Fitting a minibinder to a butyrophilin-like protein

How does a small helical protein settle onto a surface where tryptophan and phenylalanine rings lie among charged side chains? Burying rings is usually favorable, while taking water away from charges has a cost. This site on butyrophilin subfamily 1 member A1-like, from Archelosauria, poses that problem for a 65-residue minibinder.

The target sequence: SCREDMTLDPDTAHPELVLSEDGKTLRQTNTRQDLPDNPERFDTWLCMLGREGFTSRRHWWEVQVGEGRWWAVGVARESVSRKGVIIFSPEEGVWGVRRWVGHYEALAAPDRTPLSLDRVPSRVGVYLDCTLGQVSFLDADTRALIFTFSPASFAGGRIRPWFLVEFGEIRLSRSQ

The starting binder: MKETVKTLEKLLKMAENDDPDALEELKKFAEELDESKYTRPDLIYIDEFISDILAIIRENQKKKQ

This is the structural model for those sequences.
């Protein structure tokens, strides 16, 4: 099927992020782990990438955000910057949506796009079409569209799931 | 809202002074935040303030590495 059974890539994880044994739960902790400062590891923002990378065709996965109030989900180019303070946007190679307590927004450029949602989603579906250059976000329970990036310039590069979490956790789920 | 802004200003000063407790105190504030007590514009203001504080804290932590 077109649904992805994703796991998280611990080699990319910020040192304050703990990954569960099954590779599916990403949790913020107050203590930096003693991890290598390898080139692929995020060192400032609490980000991690999915293990899988895509160059073609269409892909779907679901993220359980639960009642979390401090998260972002999306996709990133393999070449996305890992080090330093980064403003996440399509120009930096990131296409995502986020929740920050008081609002939801798409991480669009030149300005973030505020989103008015009918309900608070507990599961976010991410749809990636590498061929058309499209990333769409849906409430996975109601199938209501949250936001679409189209066109998205992937520049022929490998595209990976991208996650950020503060003050809580998120979990990859299987598709329905 | 006046007391919330005072708390955020204290946290900002802690972050600017590289206080080792800044992140834990910010986490407590965020976890205890009762969004039902605020208007939507107030919550957006709070979110932006928190984001600014986090950026300072994380840059300070990185400089120590």
């Amino acid at each position: 099927s077109c649904r992805e059974d994703m796991t998280l890539d611990p080699d990319t994880a910020h040192p304050e992020l703990v990954l569960s044994e099954d590779g599916k739960t990403l949790r913020q902790t107050n203590t930096r782990q003693d991890l290598p400062d390898n080139p692929e590891r995020f060192d400032t923002w609490l980000c991690m990438l999915g293990r899988e990378g895509f160059t073609s065709r269409r892909h779907w996965w679901e993220v359980q955000v639960g009642e979390g109030r401090w998260w972002a989900v999306g996709v990133a180019r393999e070449s996305v910057s890992r080090k330093g303070v980064i403003i996440f946007s399509p120009e930096e190679g990131v296409w995502g949506v986020r929740r920050w307590v008081g609002h939801y927004e798409a991480l669009a450029a030149p300005d973030r796009t505020p989103l008015s949602l009918d309900r608070v989603p507990s599961r976010v579906g991410v749809y990636l079409d590498c061929t058309l250059g499209q990333v769409s976000f849906l409430d996975a329970d109601t199938r209501a569209l949250i936001f679409t990036f189209s066109p998205a310039s992937f520049a022929g590069g490998r595209i990976r799931p991208w996650f950020l979490v503060e003050f809580g956790e998120i979990r990859l789920s299987r598709s329905q | 809202m006046k007391e919330t802004v005072k708390t955020l200003e204290k946290l900002l000063k802690m972050a600017e002074n590289d206080d080792p407790d800044a992140l834990e105190e910010l986490k407590k504030f965020a976890e205890e935040l009762d969004e039902s007590k605020y208007t939507r514009p107030d919550l957006i203001y709070i979110d932006e303030f928190i984001s600014d504080i986090l950026a300072i804290i994380r840059e300070n932590q990185k400089k120590k590495q």

All structures and binding outcomes here are computed, not measured in a laboratory. Each variant makes replacements in the best binder so far, called the parent sequence.

Would L43Y+R58Y make the binder hold on more firmly? In its third helix, Leu43 grazes target Val101 and Gly102, while Arg58 forms salt bridges with target Glu16 and Glu166. No, the predicted hold is weaker. Binder Tyr43 hydrogen-bonds to target Glu105 and the Trp100 backbone, and Tyr58 to target Glu166, but these bonds may not repay the lost charge pairs.

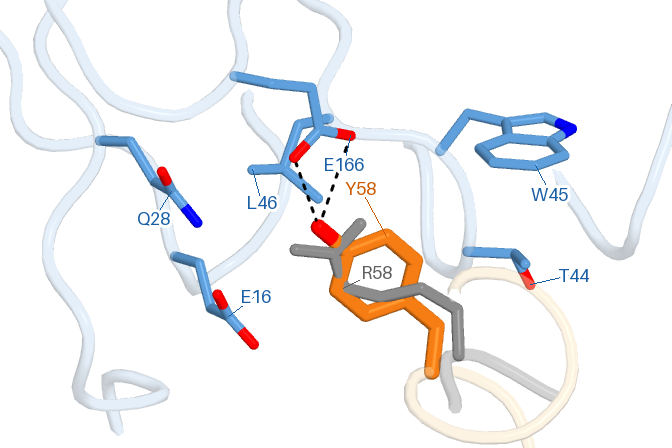
R58Y near target Glu16, Trp45 and Glu166, with the old side chain gray, the new one orange and target residues blue. Each close-up shows one of several predicted models, with close polar atoms joined by dashes; the text goes by what most predictions agree on, which may be fewer bonds.

What is the verdict on R58Y alone, replacing the same bridging arginine? Unfavorable: predicted binding weakens. The variant has no reliable placement, plausibly because neutral tyrosine cannot balance two target glutamates.

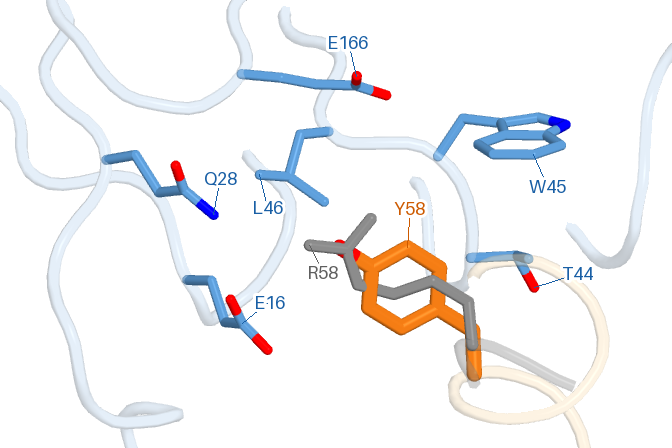
R58Y beside target Glu16, Leu46 and Glu166.

If the parent sequence acquires L23F+E31D, which way does binding move? In the second helix, Leu23 brushes target Glu16, and Glu31 just reaches target Arg69. Downward, the prediction says. No dependable arrangement emerges, and such light contacts do not explain the loss.

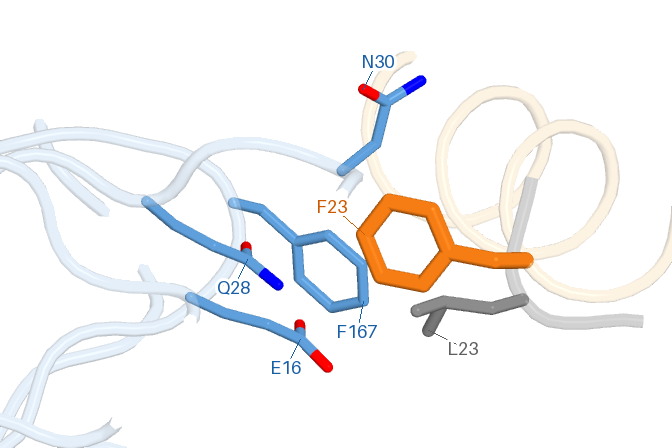
L23F near target Glu16, Asn30 and Phe167.

Is A30M+D47L worse at binding than the parent sequence? Second-helix Ala30 touches target Trp70 and Phe167, its backbone bonding to Arg69, while third-helix Asp47 hydrogen-bonds with target Trp100 and His103. No, it is predicted to be better, and both replacements carry forward. Those hydrogen bonds go, but Met30 rests against target Trp70 and Phe167, and Leu47 against target Trp70, Trp100 and His103. Greasy side chains probably suit these rings, though the two contributions cannot be separated here.

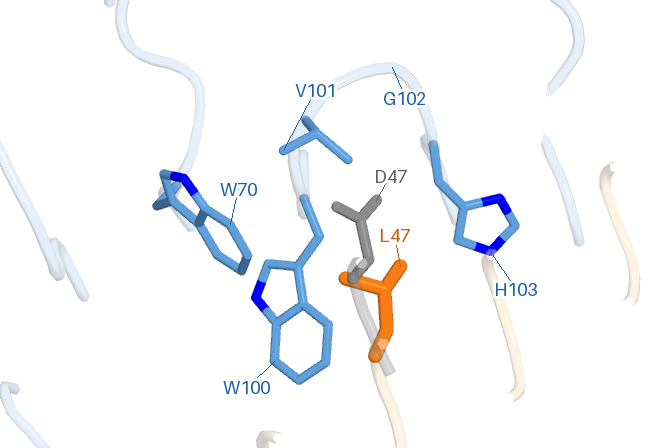
D47L among target Trp70, Trp100 and His103.

How would you characterise L43R+E59M? In the third helix, Leu43 now leans on target Val101, and Glu59 on target Val85. Very unfavorable: modelled binding suffers greatly. No convincing complex results. A charge beside valine may be costly, but either replacement could be responsible.

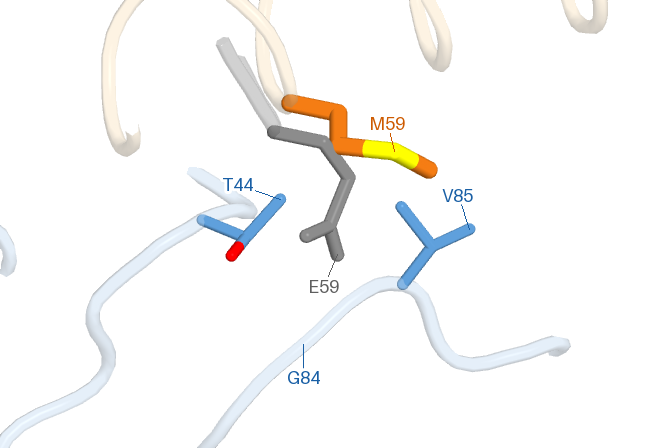
E59M near target Thr44, Gly84 and Val85.

Would the binder grip more firmly with L47P+L54R? Its Leu47 meets target Trp70, Trp100 and His103, and Leu54, further along the third helix, meets target Trp45. No, the expected grip is far weaker, and the placement is uncertain. Proline may disrupt the helix, while arginine brings charge to a nonpolar contact.

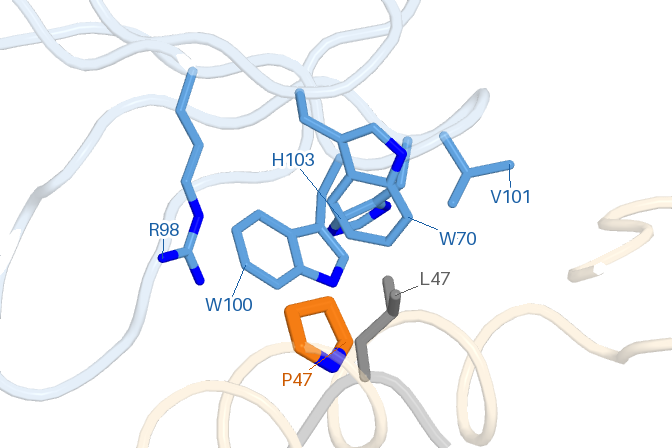
L47P beside target Trp70, Trp100 and His103.

What is the binding verdict on L33F+R58M? The binder's loop residue Leu33 touches target Trp70 and Val101 and bonds through its backbone to target Arg69, while binder Arg58 bridges the two glutamates. Strongly unfavorable: predicted binding is much weaker. The new contacts are uncertain. Losing the positive charge fits the R58Y result, though the bulkier Phe33 may also contribute.

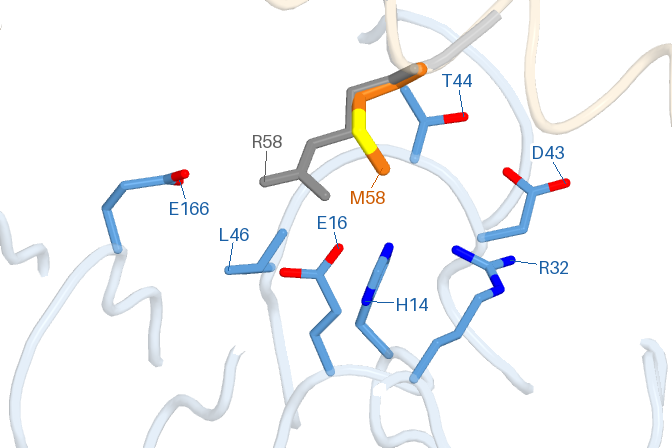
R58M, with the variant laid onto the earlier design's pose, near target Glu16, Leu46 and Glu166.

Suppose the parent sequence gains L26M: where does binding go? Second-helix Leu26 has no lasting contact with the target at this stage. Sharply upward, by prediction, and L26M joins the parent sequence. Met26 makes no lasting contact either, so contacts do not explain the gain. It might improve packing within the binder.

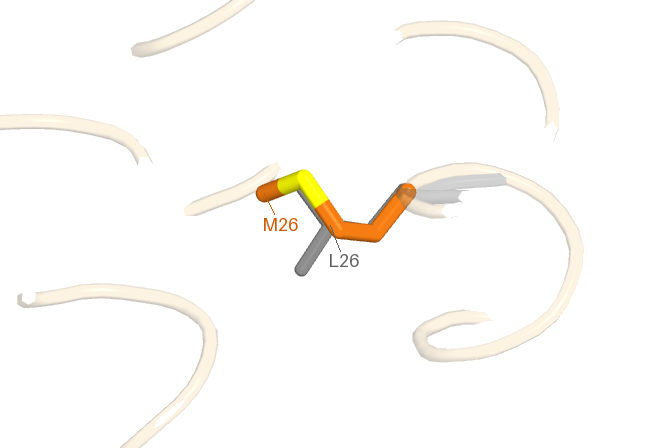
L26M, with no target residue close enough to be drawn.

Does M30A bind worse than this parent sequence? Binder Met30 lies against target Trp70, Glu166 and Phe167. Yes, it is predicted to be far worse. Alanine still touches both rings but loses Glu166, and binder Lys27 loses its bonds to target Glu16 and Asn30. This single reversal suggests that methionine's length fills space and steadies neighboring contacts.

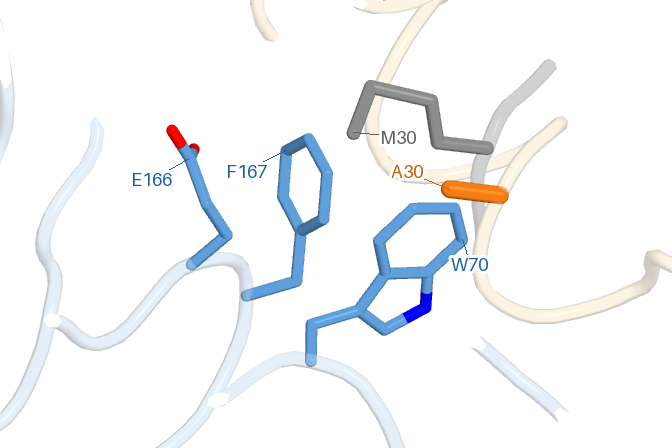
M30A beside target Trp70, Glu166 and Phe167.

How would you describe the effect of L47F? Binder Leu47 nestles among target Trp70, Trp100, Val101 and His103. Unfavorable: computed binding suffers heavily. Phe47 keeps the three rings but loses Val101, and binder Glu35 loses its salt bridge to target Arg69. A large, rigid ring probably fits this space less well than leucine.

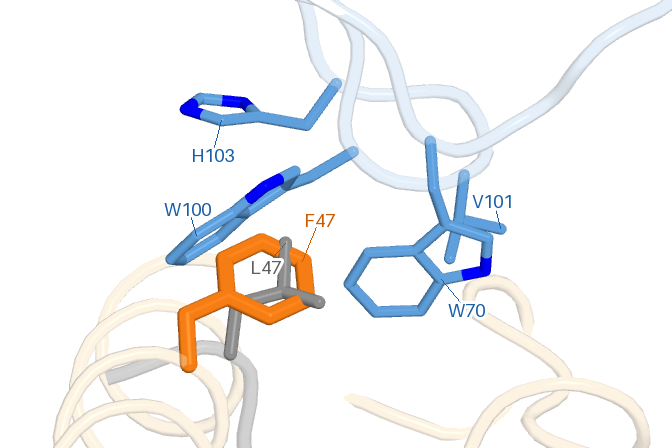
L47F among target Trp70, Trp100, Val101 and His103.

Would S51K give a firmer hold? Third-helix Ser51 rests on target Trp100. No, the predicted hold is about the same, and serine stays. Lys51 touches the same ring, perhaps leaving its charged tip in water.

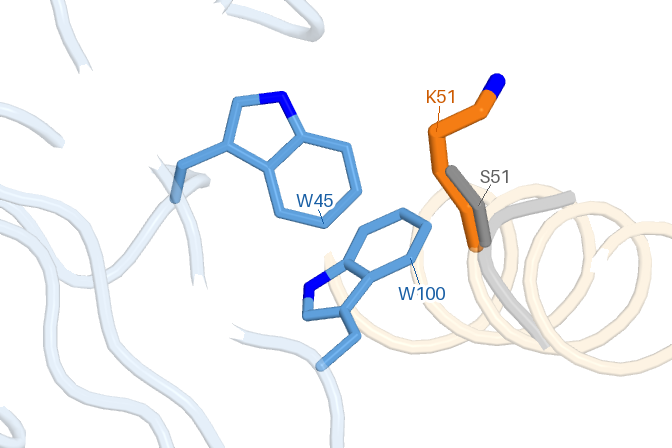
S51K near target Trp45 and Trp100.

What verdict does K27Q+Y38F receive? Second-helix Lys27 pairs with target Glu16, hydrogen-bonds to Asn30 and touches Phe167, while the binder's loop residue Tyr38 has no persistent target contact. Unfavorable: weaker binding is predicted. Gln27 retains the Asn30 and Phe167 contacts, and Phe38 also finds no steady partner. The missing salt bridge is the likeliest cause, although neither replacement is tried alone.

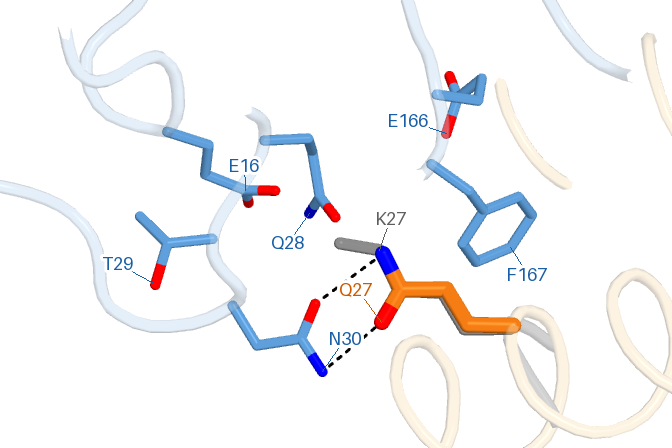
K27Q beside target Glu16, Asn30 and Phe167.

If the parent sequence takes on M30A+L43Y, which way does binding shift? Binder Met30 contacts target Trp70, Glu166 and Phe167, and binder Leu43 contacts target Val101. Steeply downward, in the prediction. The binder changes position, with Ala30 on target Trp70 and Val101, and Tyr43 on target His103. Binder Lys27 again loses its polar bonds. Since M30A alone is very costly, it may account for much of this.

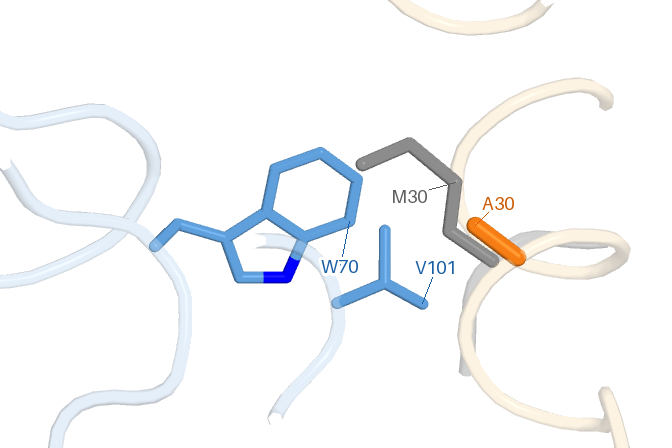
M30A, with the old binder laid onto the new pose, near target Trp70 and Val101.

Is S51A a worse binder than the parent sequence? The serine it replaces touches target Trp100. No, it is predicted to be about equivalent, and the parent sequence stands. Ala51 keeps the contact, as lysine does, suggesting that the hydroxyl adds little.

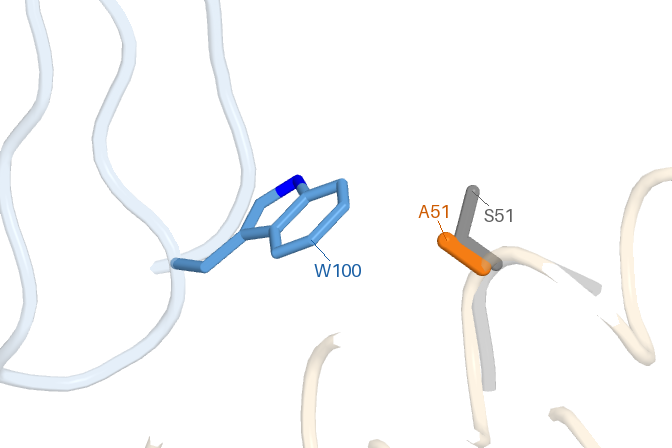
S51A beside target Trp100.

How would you characterise L43Y+R58Y in the present parent sequence? Binder Leu43 touches target Val101, and binder Arg58 still pairs with target Glu16 and Glu166. Very unfavorable: expected binding falls a long way, with no trustworthy placement. The gains elsewhere apparently cannot offset this pair of replacements.

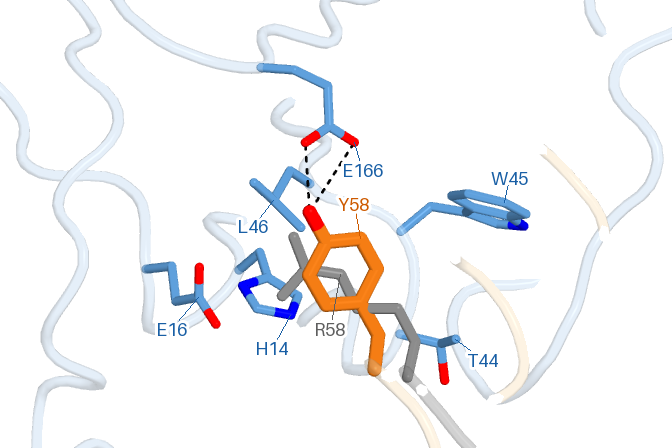
R58Y near target His14, Glu16 and Glu166.

Would the binder cling more firmly with K27Q+L43Y? Its Lys27 engages target Glu16, Asn30 and Phe167, and its Leu43 meets target Val101. No, far less firmly, by prediction. Gln27 lacks the salt bridge, Tyr43 lies on target His103 instead, and binder Glu35 loses its pairing with target Arg69. The drop exceeds that of K27Q+Y38F, hinting that tyrosine at 43 adds a cost.

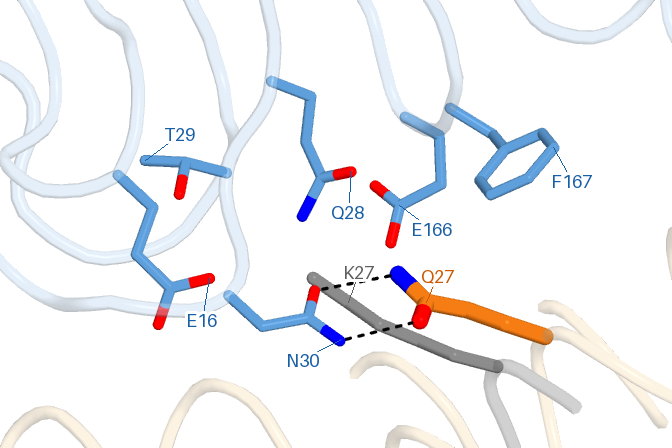
K27Q near target Glu16, Asn30 and Phe167.

What is the verdict on L47R? The binder's leucine sits among target Trp70, Trp100, Val101 and His103. Strongly unfavorable: modelled binding is much weaker. Arg47 gains a salt bridge to target Glu105, but leaves Trp70 and His103 and approaches target Arg98 and Arg112. Repulsion and lost packing probably outweigh the new pair.

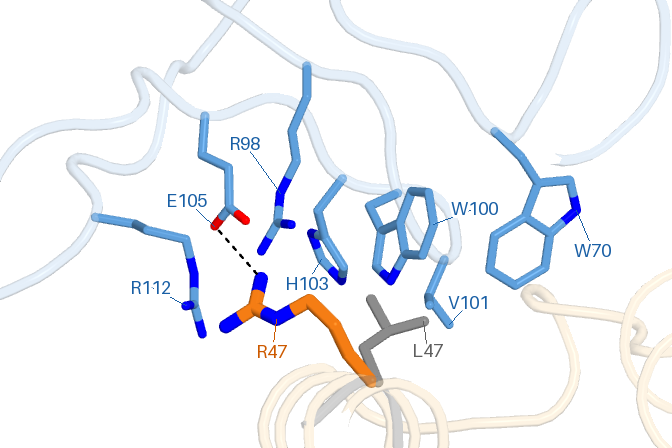
L47R among target Arg98, Trp100, Glu105 and Arg112.

The best design overall is L26M+A30M+D47L, predicted to bind far better than the starting binder.

Its sequence: MKETVKTLEKLLKMAENDDPDALEEMKKFMEELDESKYTRPDLIYILEFISDILAIIRENQKKKQ

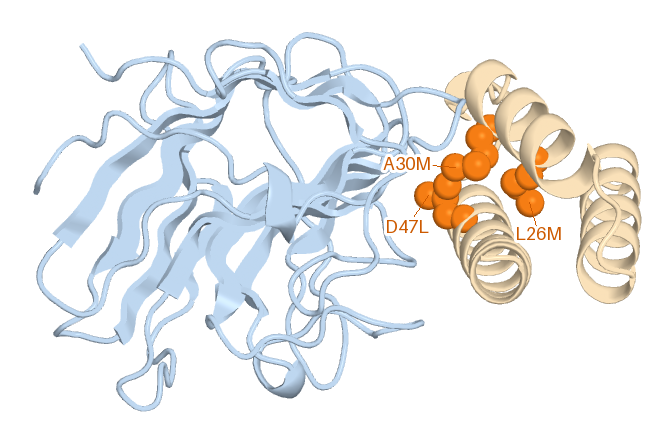
The whole final complex, with the target pale blue, the binder pale orange and the side chains that differ from the start as orange spheres.

So what does this target want? The predictions favor nonpolar side chains of suitable shape against its rings: methionine at binder position 30, on target Trp70 and Phe167, and leucine at 47, among target Trp70, Trp100 and His103. They also favor methionine at 26, despite its lack of steady target contact. Positive charge appears to belong opposite the glutamates, with binder Arg58 pairing with target Glu16 and Glu166 and, less certainly, binder Lys27 with Glu16. Position 51 tolerates serine, alanine or lysine.

The predictions argue against alanine at 30, phenylalanine or arginine at 47, and a neutral residue at 58. Proline at 47, arginine at 54, and tyrosine or arginine at 43 also look unpromising, although each appears only alongside another replacement.